# Side-chain changes in an antibody Fv against YgiN

The starting design is an antibody Fv modelled against the quinol monooxygenase YgiN from Pseudomonadota. Its heavy chain (HC) and light chain (LC) are each numbered sequentially, not by an antibody scheme.

Target sequence: MITRYAMFEGRLKDGKTQAFRDGIRDRLVPILKTFDGVLEVSIAFTNERDEGAPDLPLILAVSYPDVDTMRAALASPAREHAIEVTGEIFAECFDGHIHHHVTERTAYPV

Starting design: VH: QVQLVQSGAEVKKPGSSVKVSCKASGYGVKYFVISWVRQAPGQGLEWIGGIAPFFEITNYNAKFQGRVTITVDKSTTTAYMELSSLRSEDTAVYFCARMRFGSLDDKGSVWGQGTTVTVSS VL: DIQMTQSPSSLSASVGDRVTITCKASQSVGSFLAWYQQKPGKAPKFLIYAASNRASGVPDRFSGSGSGTDFTLTISSLQPEDFATYFCQQLKYYPTTFGQGTKLEIK

Backbone model:
């Protein structure tokens, strides 16, 4: 399974933590779920981090069956919509940038 | 409100280049994806490409790749489309637009007024 | 590239008529389909998004339906201001592509 992680590195604006989390959940996630071939969208909001660790208020993951499916989804107009909504959330709530890691992910249920 | 204002009409010779500007104004415009679309006389609409200036992402229609360059001046939120090696079939009205789809967002698209480019010998 | 084929290419109708314009995609685009109205010398005006949702300020007489490959724009009671050319656009795949247009003339 191919999972593309988006690491939101930076700082939330004062008083904007809940607005950020609501914007991600209610505005961005539904768009990501429309990406063709997407298997899973997951969000992880950081509550604690080690001293000196990068400040990552959000770790977002989108999973696909293979690399070709992922590349096709990222080459679609639905990605354009996701980009605009992300920018609107940044304008209101967040000073930072996003970096991505494309991974081979394996889950081991217990 | 959001507005897209384009540069004026241009008359060009075959083999030259044209650069059309599109100034975005209003709330949040630096986060918009700005697309370029053209319409030849009596014909339909054709997507050329677009730019997401905040994330520095460009995407081009392969038909125009190699002849088109889309750029942005972030300080003024002005997008530019440059088309080189002009031919008579490039005669068209060129639009910049924010085109948006989404079942969760009812904001309409915003279009520039259009720029007429005439390529004649 | 996904071909968008509109039918009819042109039509004439009277005020008060019900008008139907169709759009076919060469492959499935799901619900990623928009409709536009364009009057001569003007930029296109956004009518319908996601196949069936009216854009803000669009009169109730405009409705969209369909999914996959087959889509319909309906004007339930034609008004004089509805004289225009209508375009569909698929927004699922790059390059995004438009139908060739349907010219609606009011008798």
């Amino acid at each position: 399974m191919i999972t593309r992680y988006a690491m939101f590195e930076g700082r939330l604006k004062d008083g904007k933590t809940q607005a950020f989390r609501d914007g991600i959940r209610d505005r961005l996630v539904p768009i990501l779920k429309t990406f063709d071939g997407v298997l899973e969208v997951s969000i992880a909001f950081t509550n604690e981090r080690d001293e000196g660790a990068p400040d990552l208020p959000l770790i977002l993951a989108v999973s696909y069956p293979d690399v070709d499916t992922m590349r096709a989804a990222l080459a679609s107009p639905a990605r354009e919509h996701a980009i605009e909504v992300t920018g609107e959330i940044f304008a209101e709530c967040f000073d930072g940038h996003i970096h991505h890691h494309v991974t081979e992910r394996t889950a081991y249920p217990v | 409100q959001v507005q897209l204002v384009q540069s004026g009409a241009e008359v060009k010779k075959p083999g030259s280049s044209v650069k059309v500007s599109c100034k975005a104004s209003g709330y949040g415009v630096k986060y918009f994806v700005i697309s370029w679309v053209r319409q030849a006389p009596g014909q339909g609409l054709e997507w050329i490409g677009g730019i997401a200036p905040f994330f520095e992402i460009t995407n081009y229609n392969a038909k125009f790749q190699g002849r088109v360059t889309i750029t942005v001046d972030k300080s003024t939120t002005t997008a530019y489309m440059e088309l080189s090696s002009l031919r008579s079939e490039d005669t068209a009205v060129y639009f910049c637009a924010r085109m948006r789809f989404g079942s969760l967002d009812d904001k309409g698209s915003v279009w520039g007024q259009g720029t007429t480019v005439t390529v004649s010998s | 590239d996904i071909q968008m084929t509109q039918s009819p290419s042109s039509l004439s109708a009277s005020v008060g008529d019900r008008v139907t314009i169709t759009c076919k995609a060469s492959q499935s685009v799901g619900s990623f389909l928009a409709w536009y109205q364009q009057k001569p010398g003007k930029a296109p005006k956004f009518l319908i998004y996601a196949a069936s949702n009216r854009a803000s300020g669009v009169p109730d007489r405009f409705s969209g339906s369909g999914s996959g490959t087959d889509f319909t724009l309906t004007i339930s009671s034609l008004q004089p201001e509805d004289f225009a050319t209508y375009f569909c656009q698929q927004l699922k795949y790059y390059p995004t592509t438009f139908g060739q247009g349907t010219k609606l003339e009011i008798k």

The Fv sits along a mostly helical stretch of the target, from Ala75 to Ala91. HC Tyr31, Phe54 and Phe55 cover the end around target Gly87 and Phe90. In the middle, HC Val33 rests on target Glu80 and Glu84, while HC Arg98 and Arg100 form salt bridges with target Glu84 and Glu88. HC Phe101 and LC Tyr94 meet the other end, around target Pro77, and LC Lys92 pairs with Asp36 in a target loop.

Every structure and outcome here is computed, with nothing measured in a laboratory. Each variant is made from, and compared with, the best design so far, called the parent.

## The aromatic residues of CDR-H1 and CDR-H2

Q: Does the HC F55H variant bind the target more tightly or more loosely than the parent?

A: More loosely, the prediction says. HC Phe55 lies against target Ile83, Thr86 and Gly87, a patch that may suit a nonpolar ring better than the smaller, more polar histidine. The variant cannot be placed reliably, so its own contacts are unknown.

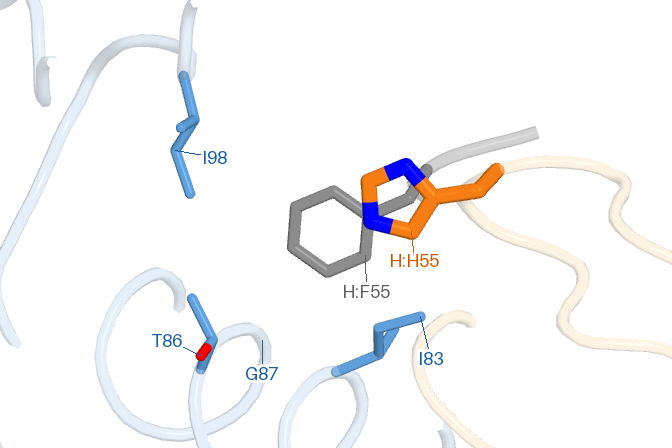
HC F55H is shown with the old side chain in gray, the new one in orange, and target Ile83, Thr86, Gly87 and Ile98 in blue. Each close-up shows one of several predicted models, with close polar atoms joined by dashes; only those that persist from model to model count as bonds in the text.

Q: Would dropping HC F32N from the panel mean missing a better binder?

A: No, predicted binding declines. HC Phe32 only grazes target Glu84, and the variant has no dependable placement, so contacts explain little. The ring may help hold CDR-H1 in shape.

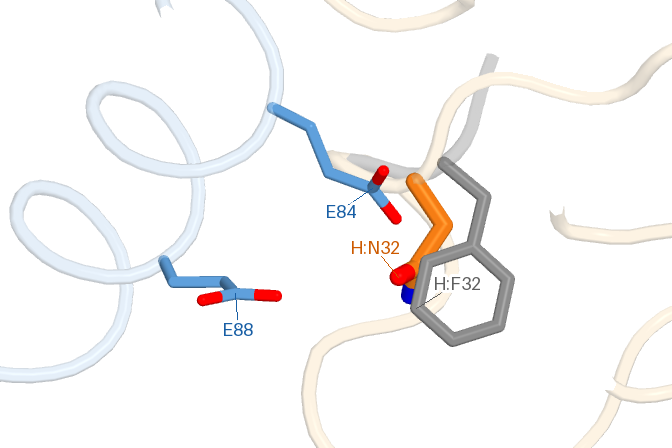
HC F32N is shown near target Glu84 and Glu88.

Q: Does HC F54R leave the Fv binding better or worse than the parent?

A: Worse, as modelled. HC Phe54 rests against target Phe90, and a flexible, charged arginine is probably a poor substitute in that aromatic pairing. Where the variant sits is uncertain.

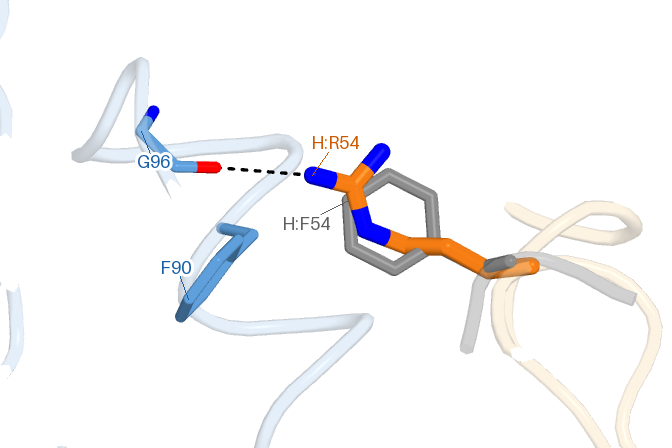
HC F54R is shown with target Phe90 and Gly96.

## The surface around target Pro77 and Glu80

Q: Will HC F101L let the Fv engage the target more strongly?

A: Yes, far more strongly in the prediction. In CDR-H3, HC Phe101 lies against target Pro77, Ala78 and His81, with a backbone hydrogen bond to the histidine. Leucine instead packs against target Glu80, hydrogen-bonds to it through the backbone, and makes a backbone-to-backbone bond with His81.

Elsewhere, HC Tyr27 gains packing and a hydrogen bond at target Ala91, and HC Arg100 settles against target Glu84. LC Phe32 leaves target Thr34, and LC Lys92 loses its salt bridge. The smaller side chain seems to let the Fv seat itself differently along the helix. This variant becomes the parent.

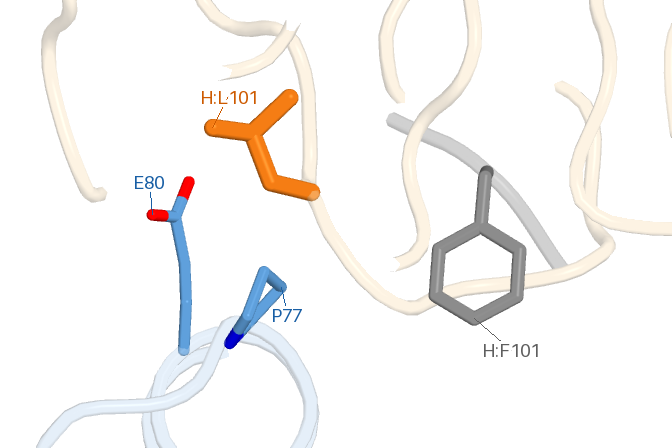
HC F101L is shown beside target Pro77 and Glu80, with the old binder laid onto the new pose.

Q: With HC P53L and LC Y94F together, is binding tighter or looser than the parent's?

A: Tighter, by prediction. HC position 53 makes no lasting target contact with either side chain. LC Tyr94 covers target Ala75, Ser76 and Pro77 and hydrogen-bonds to Glu80. Phenylalanine keeps that cover and, lacking the hydroxyl, simply packs against the glutamate, which gains a hydrogen bond from HC Asn59.

HC Phe55 also reaches target Phe90, HC Tyr31 trades target Phe90 for Glu88, and HC Tyr27 lets go of target Ala91. The rearranged contacts may explain the gain, but neither change can be credited alone. Both are carried forward in the new parent.

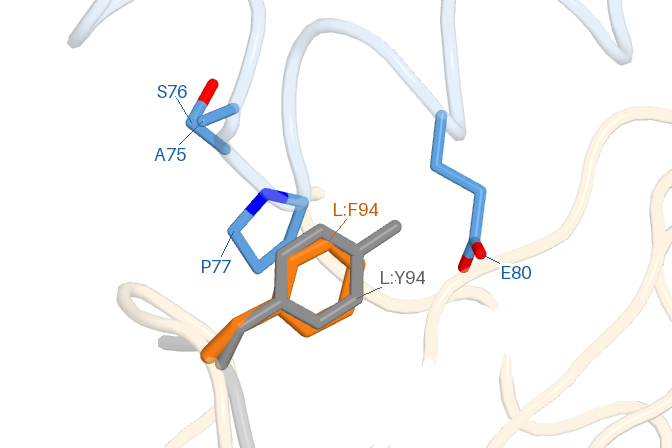
LC Y94F is shown against target Ala75, Ser76, Pro77 and Glu80.

## The loops along the target helix

Q: If the variant with HC Y31N and HC N59R is left out, is a better binder lost?

A: No, computed binding falls sharply. HC Tyr31 spans target Gly87, Glu88 and Ala91, whereas the shorter asparagine misses Ala91. HC Arg59 gives up the hydrogen bond to target Glu80, touches Ala75 and brings its positive charge near target Arg79. Lost packing and repulsion could both contribute.

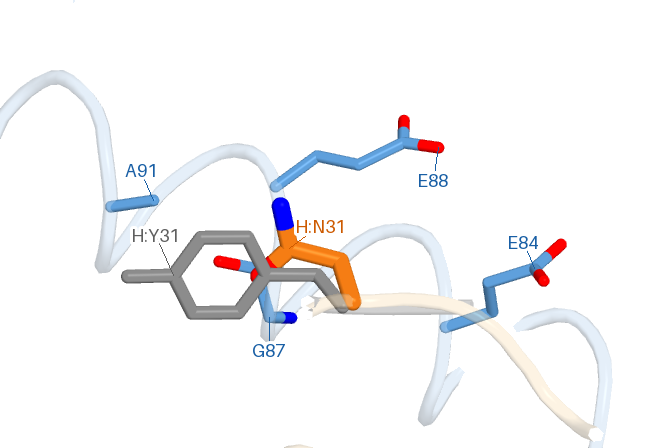
HC Y31N is shown with target Glu84, Gly87, Glu88 and Ala91.

Q: With HC F32K and HC M99L together, does the Fv bind the target better or worse than the parent does?

A: Worse, in the prediction. HC position 32 still just brushes target Glu84, and HC position 99 has no stable target contact before or after. The hydrogen bond from HC Asn59 to target Glu80 disappears, which suggests an indirect effect on the loops from either change or both.

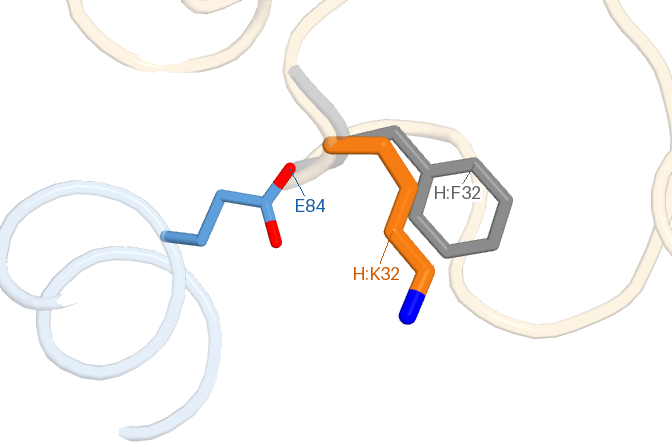
HC F32K is shown near target Glu84.

Q: Will HC F55I give the Fv a stronger hold on the target?

A: No, a far weaker one is predicted. The parent's ring spreads over target Ile83, Thr86, Gly87 and Phe90, while isoleucine reaches only Ile83. HC Tyr31, Phe54 and Ile57 lose packing too. A salt bridge from HC Arg100 to target Glu88 and contact between HC Leu101 and target Pro77 do not compensate. Glycine leaves a shallow hollow on a helix, and the histidine and isoleucine results together suggest that this one favors a broad, nonpolar ring.

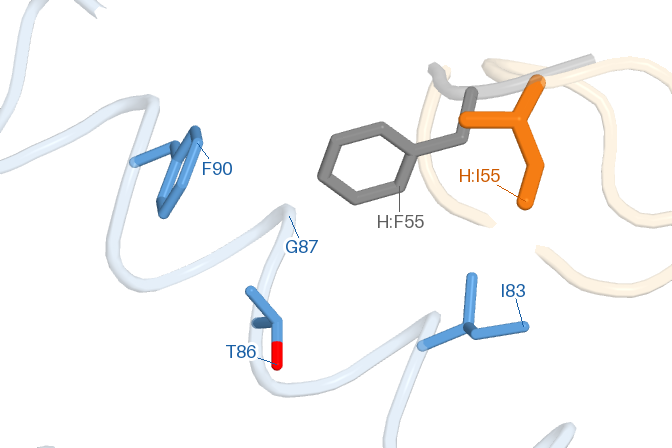
HC F55I is shown against target Ile83, Thr86, Gly87 and Phe90.

Q: Could you say whether the HC Y31F variant binds more tightly or more loosely than the parent?

A: Much more loosely, as computed. Both rings lie against target Gly87, Glu88 and Ala91, so the contacts do not explain the drop. The only chemical difference is the tyrosine hydroxyl, which may suit the polar surroundings of the glutamate.

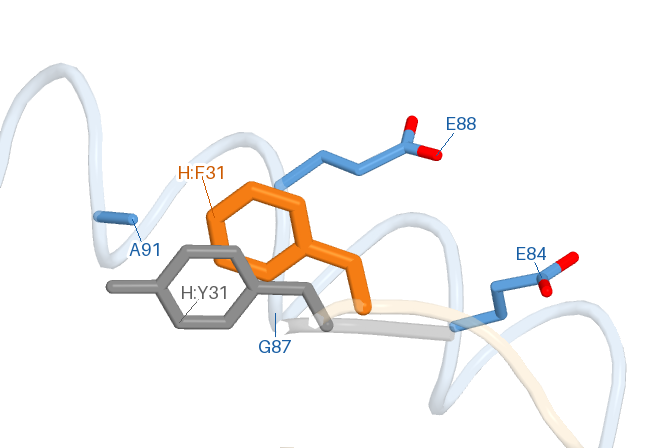
HC Y31F is shown beside target Glu84, Gly87, Glu88 and Ala91.

Q: Would skipping HC V33H mean passing over a better binder?

A: No, expected binding declines steeply. HC Val33 nestles against target Glu80 and Glu84. Histidine keeps the backbone hydrogen bond to Glu84 and adds a hydrogen bond to Glu80, but loses the packing on both. A compact fit against the glutamates appears to matter more than the added polar bond.

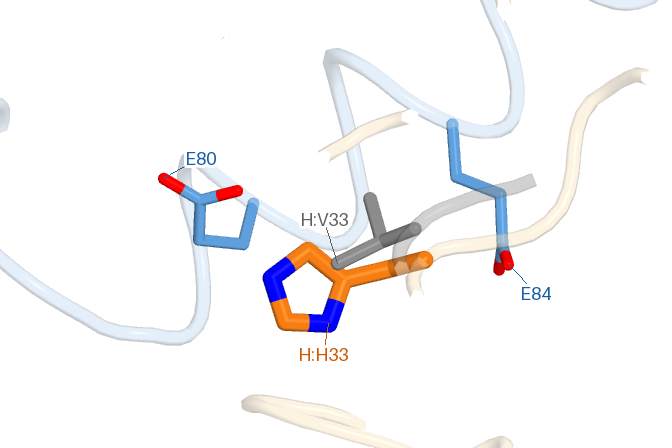
HC V33H is shown with target Glu80 and Glu84.

Q: Is binding better or worse than the parent's with HC F54I?

A: Far worse, by prediction. HC Phe54 covers target Gly87 and Phe90, whereas isoleucine makes no lasting contact. HC Tyr31 also slips off target Glu88, although HC Arg100 gains a salt bridge there and touches target His81. As with arginine at this position, losing the aromatic contact is the likely cost.

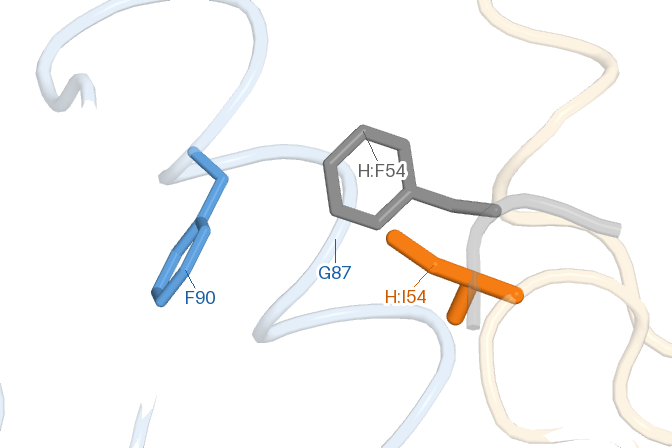
HC F54I is shown near target Gly87 and Phe90.

Q: Will HC S103N let the Fv engage the target more strongly?

A: No, about as strongly in the model. Serine and asparagine, both small and polar, each rest against target His81. HC Tyr31 gains a hydrogen bond to target Glu88 without any clear benefit, and the parent keeps its serine.

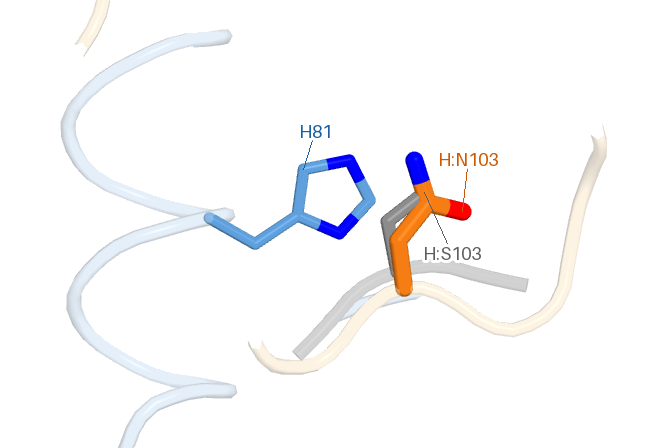
HC S103N is shown beside target His81.

Q: Does the variant with HC F32M and LC F94L bind more tightly or more loosely?

A: It is predicted to bind much more loosely. HC Met32 skims target Glu84 just as the ring does. LC Leu94 keeps target Ser76 and Pro77 but no longer reaches Ala75 or Glu80. HC Val33 also loses target Glu80 and HC Tyr31 loses target Glu88, while HC Leu101 gains packing on target Pro77. Reduced cover from the light chain is a plausible cause, but the other variants lacking HC Phe32 fare poorly too.

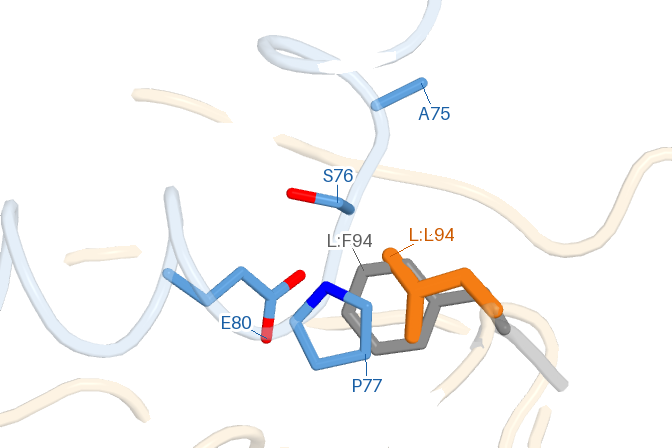
LC F94L is shown with target Ala75, Ser76, Pro77 and Glu80.

Q: Would a panel without the pair HC V33T and HC F54I be missing a better binder?

A: No, modelled binding drops a long way. Threonine resembles valine in shape but is more polar, and it only grazes target Glu80 and Glu84, without the backbone hydrogen bond. HC Ile54 again loses target Gly87 and Phe90, and HC Phe55 loses target Thr86 and Phe90. Added contacts from HC Arg100 and Leu101 do not offset this. Since HC F54I is very costly alone, the threonine's share is unclear.

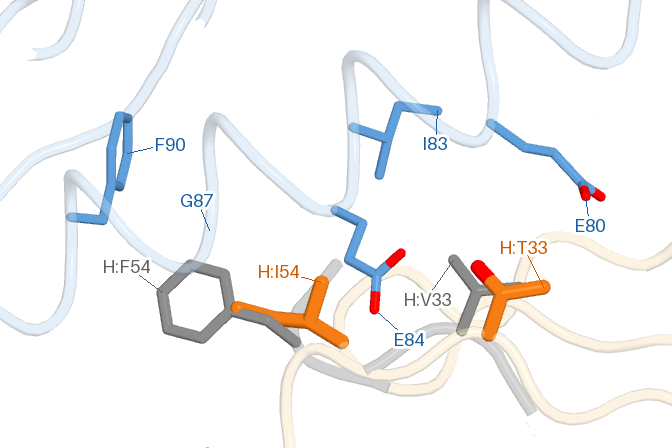
HC V33T and HC F54I are shown with target Glu80, Ile83, Glu84, Gly87 and Phe90.

## CDR-H3 and CDR-L3 near target Pro77 and His81

Q: Do HC L101K and HC G102Y leave the Fv binding better or worse than the parent?

A: Far worse, as predicted. In this parent, HC Leu101 lightly touches target Pro77, Glu80 and His81, and the backbone of HC Gly102 hydrogen-bonds to that histidine. Added charge and bulk may disturb this close approach, but the variant's position is too uncertain to tell.

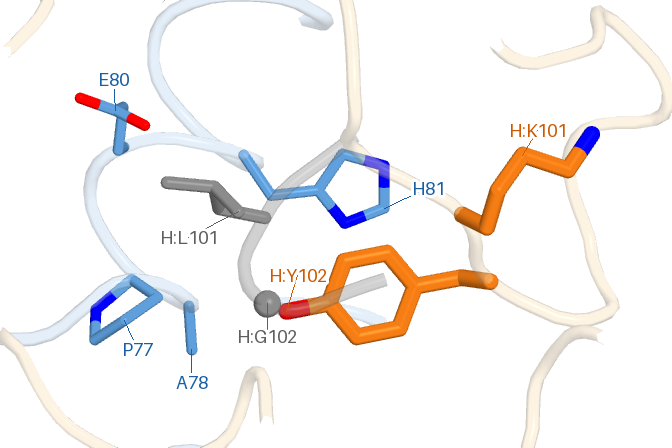
HC L101K and HC G102Y are shown near target Pro77, Ala78, Glu80 and His81, with the variant laid onto the parent's pose.

Q: Will LC L91I strengthen the Fv's engagement with the target?

A: Yes, stronger binding is predicted. Leucine and isoleucine both make only glancing contact with target Pro77, so the contacts offer no explanation. Branching closer to the backbone may subtly adjust how CDR-L3 packs within the Fv. This variant becomes the parent.

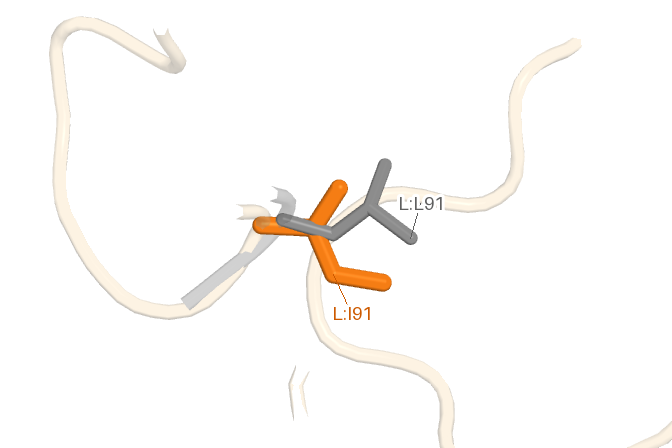
LC L91I is shown with no target residue close enough to be drawn.

Q: Does the HC G102W variant hold the target more tightly or more loosely than the parent?

A: More loosely, in the model. HC Gly102 sits lightly by target Pro77, Ala78 and His81. Tryptophan presses against target Ile31 and His81, while HC Ser103 loses its contact with the histidine. The large ring finds something to touch, but possibly at the expense of a loop shape that glycine allows.

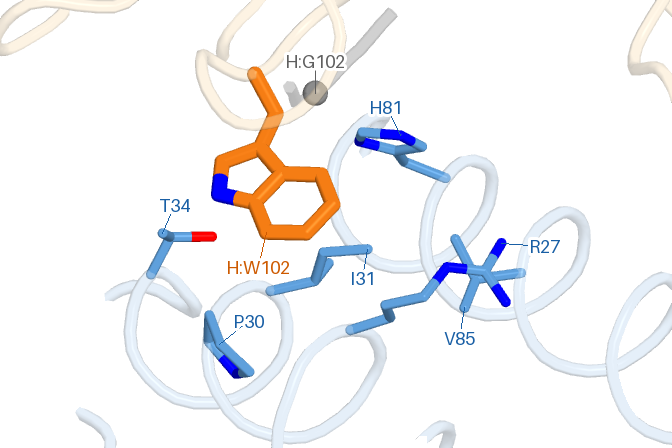
HC G102W is shown among target Arg27, Pro30, Ile31, Thr34, His81 and Val85, with the old binder laid onto the new pose.

Q: Would setting aside the variant with HC L101F and LC F94Y mean missing a better binder?

A: No, predicted binding declines greatly. Both changes restore starting residues. HC Phe101 presses on target Pro77 and Glu80, which leucine only brushes, and LC Tyr94 again hydrogen-bonds to that glutamate while HC Asn59 stops doing so. HC Ile57 and Ser103 lose their packing, although HC Arg100 bonds to target His81 and HC Leu104 reaches target Pro30 and Thr34. The result agrees with the benefit of HC F101L alone, but does not isolate the light-chain change.

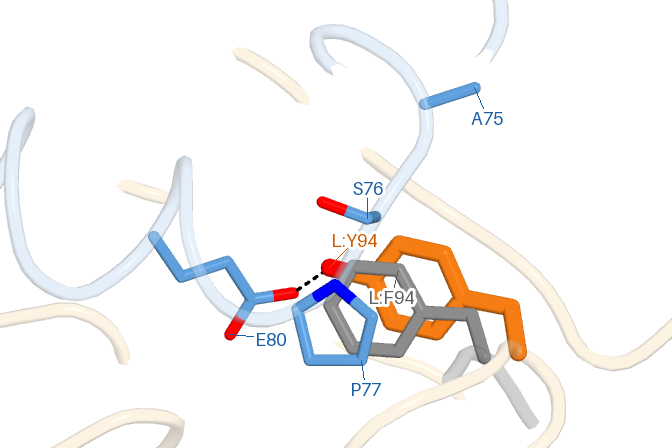
LC F94Y is shown against target Ala75, Ser76, Pro77 and Glu80.

## The whole interface

The best design of the series carries HC P53L, HC F101L, LC L91I and LC Y94F. It is predicted to bind far better than the start, and its interface is modelled with confidence.

Final design: VH: QVQLVQSGAEVKKPGSSVKVSCKASGYGVKYFVISWVRQAPGQGLEWIGGIALFFEITNYNAKFQGRVTITVDKSTTTAYMELSSLRSEDTAVYFCARMRLGSLDDKGSVWGQGTTVTVSS VL: DIQMTQSPSSLSASVGDRVTITCKASQSVGSFLAWYQQKPGKAPKFLIYAASNRASGVPDRFSGSGSGTDFTLTISSLQPEDFATYFCQQIKYFPTTFGQGTKLEIK

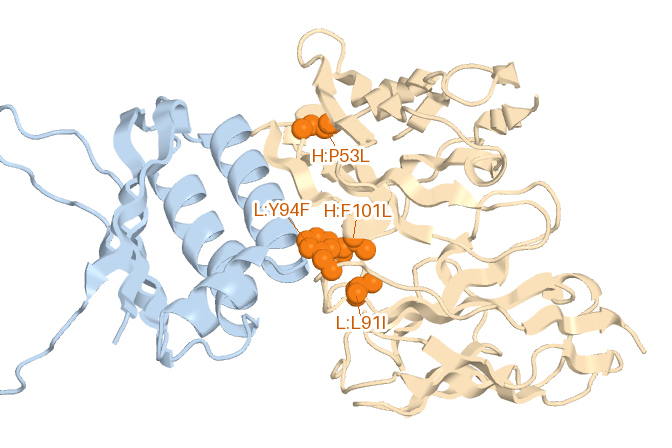
The final complex is shown with the target in pale blue, the binder in pale orange, and the side chains that differ from the start as orange spheres.

The predictions favor aromatic cover over the target helix from Ile83 to Ala91. That means phenylalanine at HC positions 54 and 55, around target Gly87 and Phe90, and tyrosine with its hydroxyl at HC position 31, beside target Glu88. HC Ile57 adds packing on target Ile83.

At the acidic middle of the helix, they favor compact HC Val33 against target Glu80 and Glu84. HC Asn59 hydrogen-bonds to the first, and HC Arg98 and Arg100 form salt bridges with the second. To one side, LC Lys92 and Tyr93 hold target Asp36. These polar contacts belong to the best model, though no variant tests them singly.

Near target Pro77 and His81, the predictions prefer leucine to phenylalanine at HC position 101 and glycine at HC position 102, and accept serine or asparagine at HC position 103. LC Phe94 covers target Ala75, Ser76, Pro77 and Glu80, although its support, like that for HC Leu53, comes only from paired changes. HC Phe32 and LC Ile91 are favored despite hardly meeting the target.

The predictions argue against replacing the CDR-H1 and CDR-H2 rings with aliphatic or polar side chains, against added bulk at HC positions 33, 101 and 102, and, less certainly, against positive charge near target Arg79. A new contact is not enough in itself, since several variants gain a salt bridge or hydrogen bond while losing packing along the helix, and are predicted to bind far more weakly.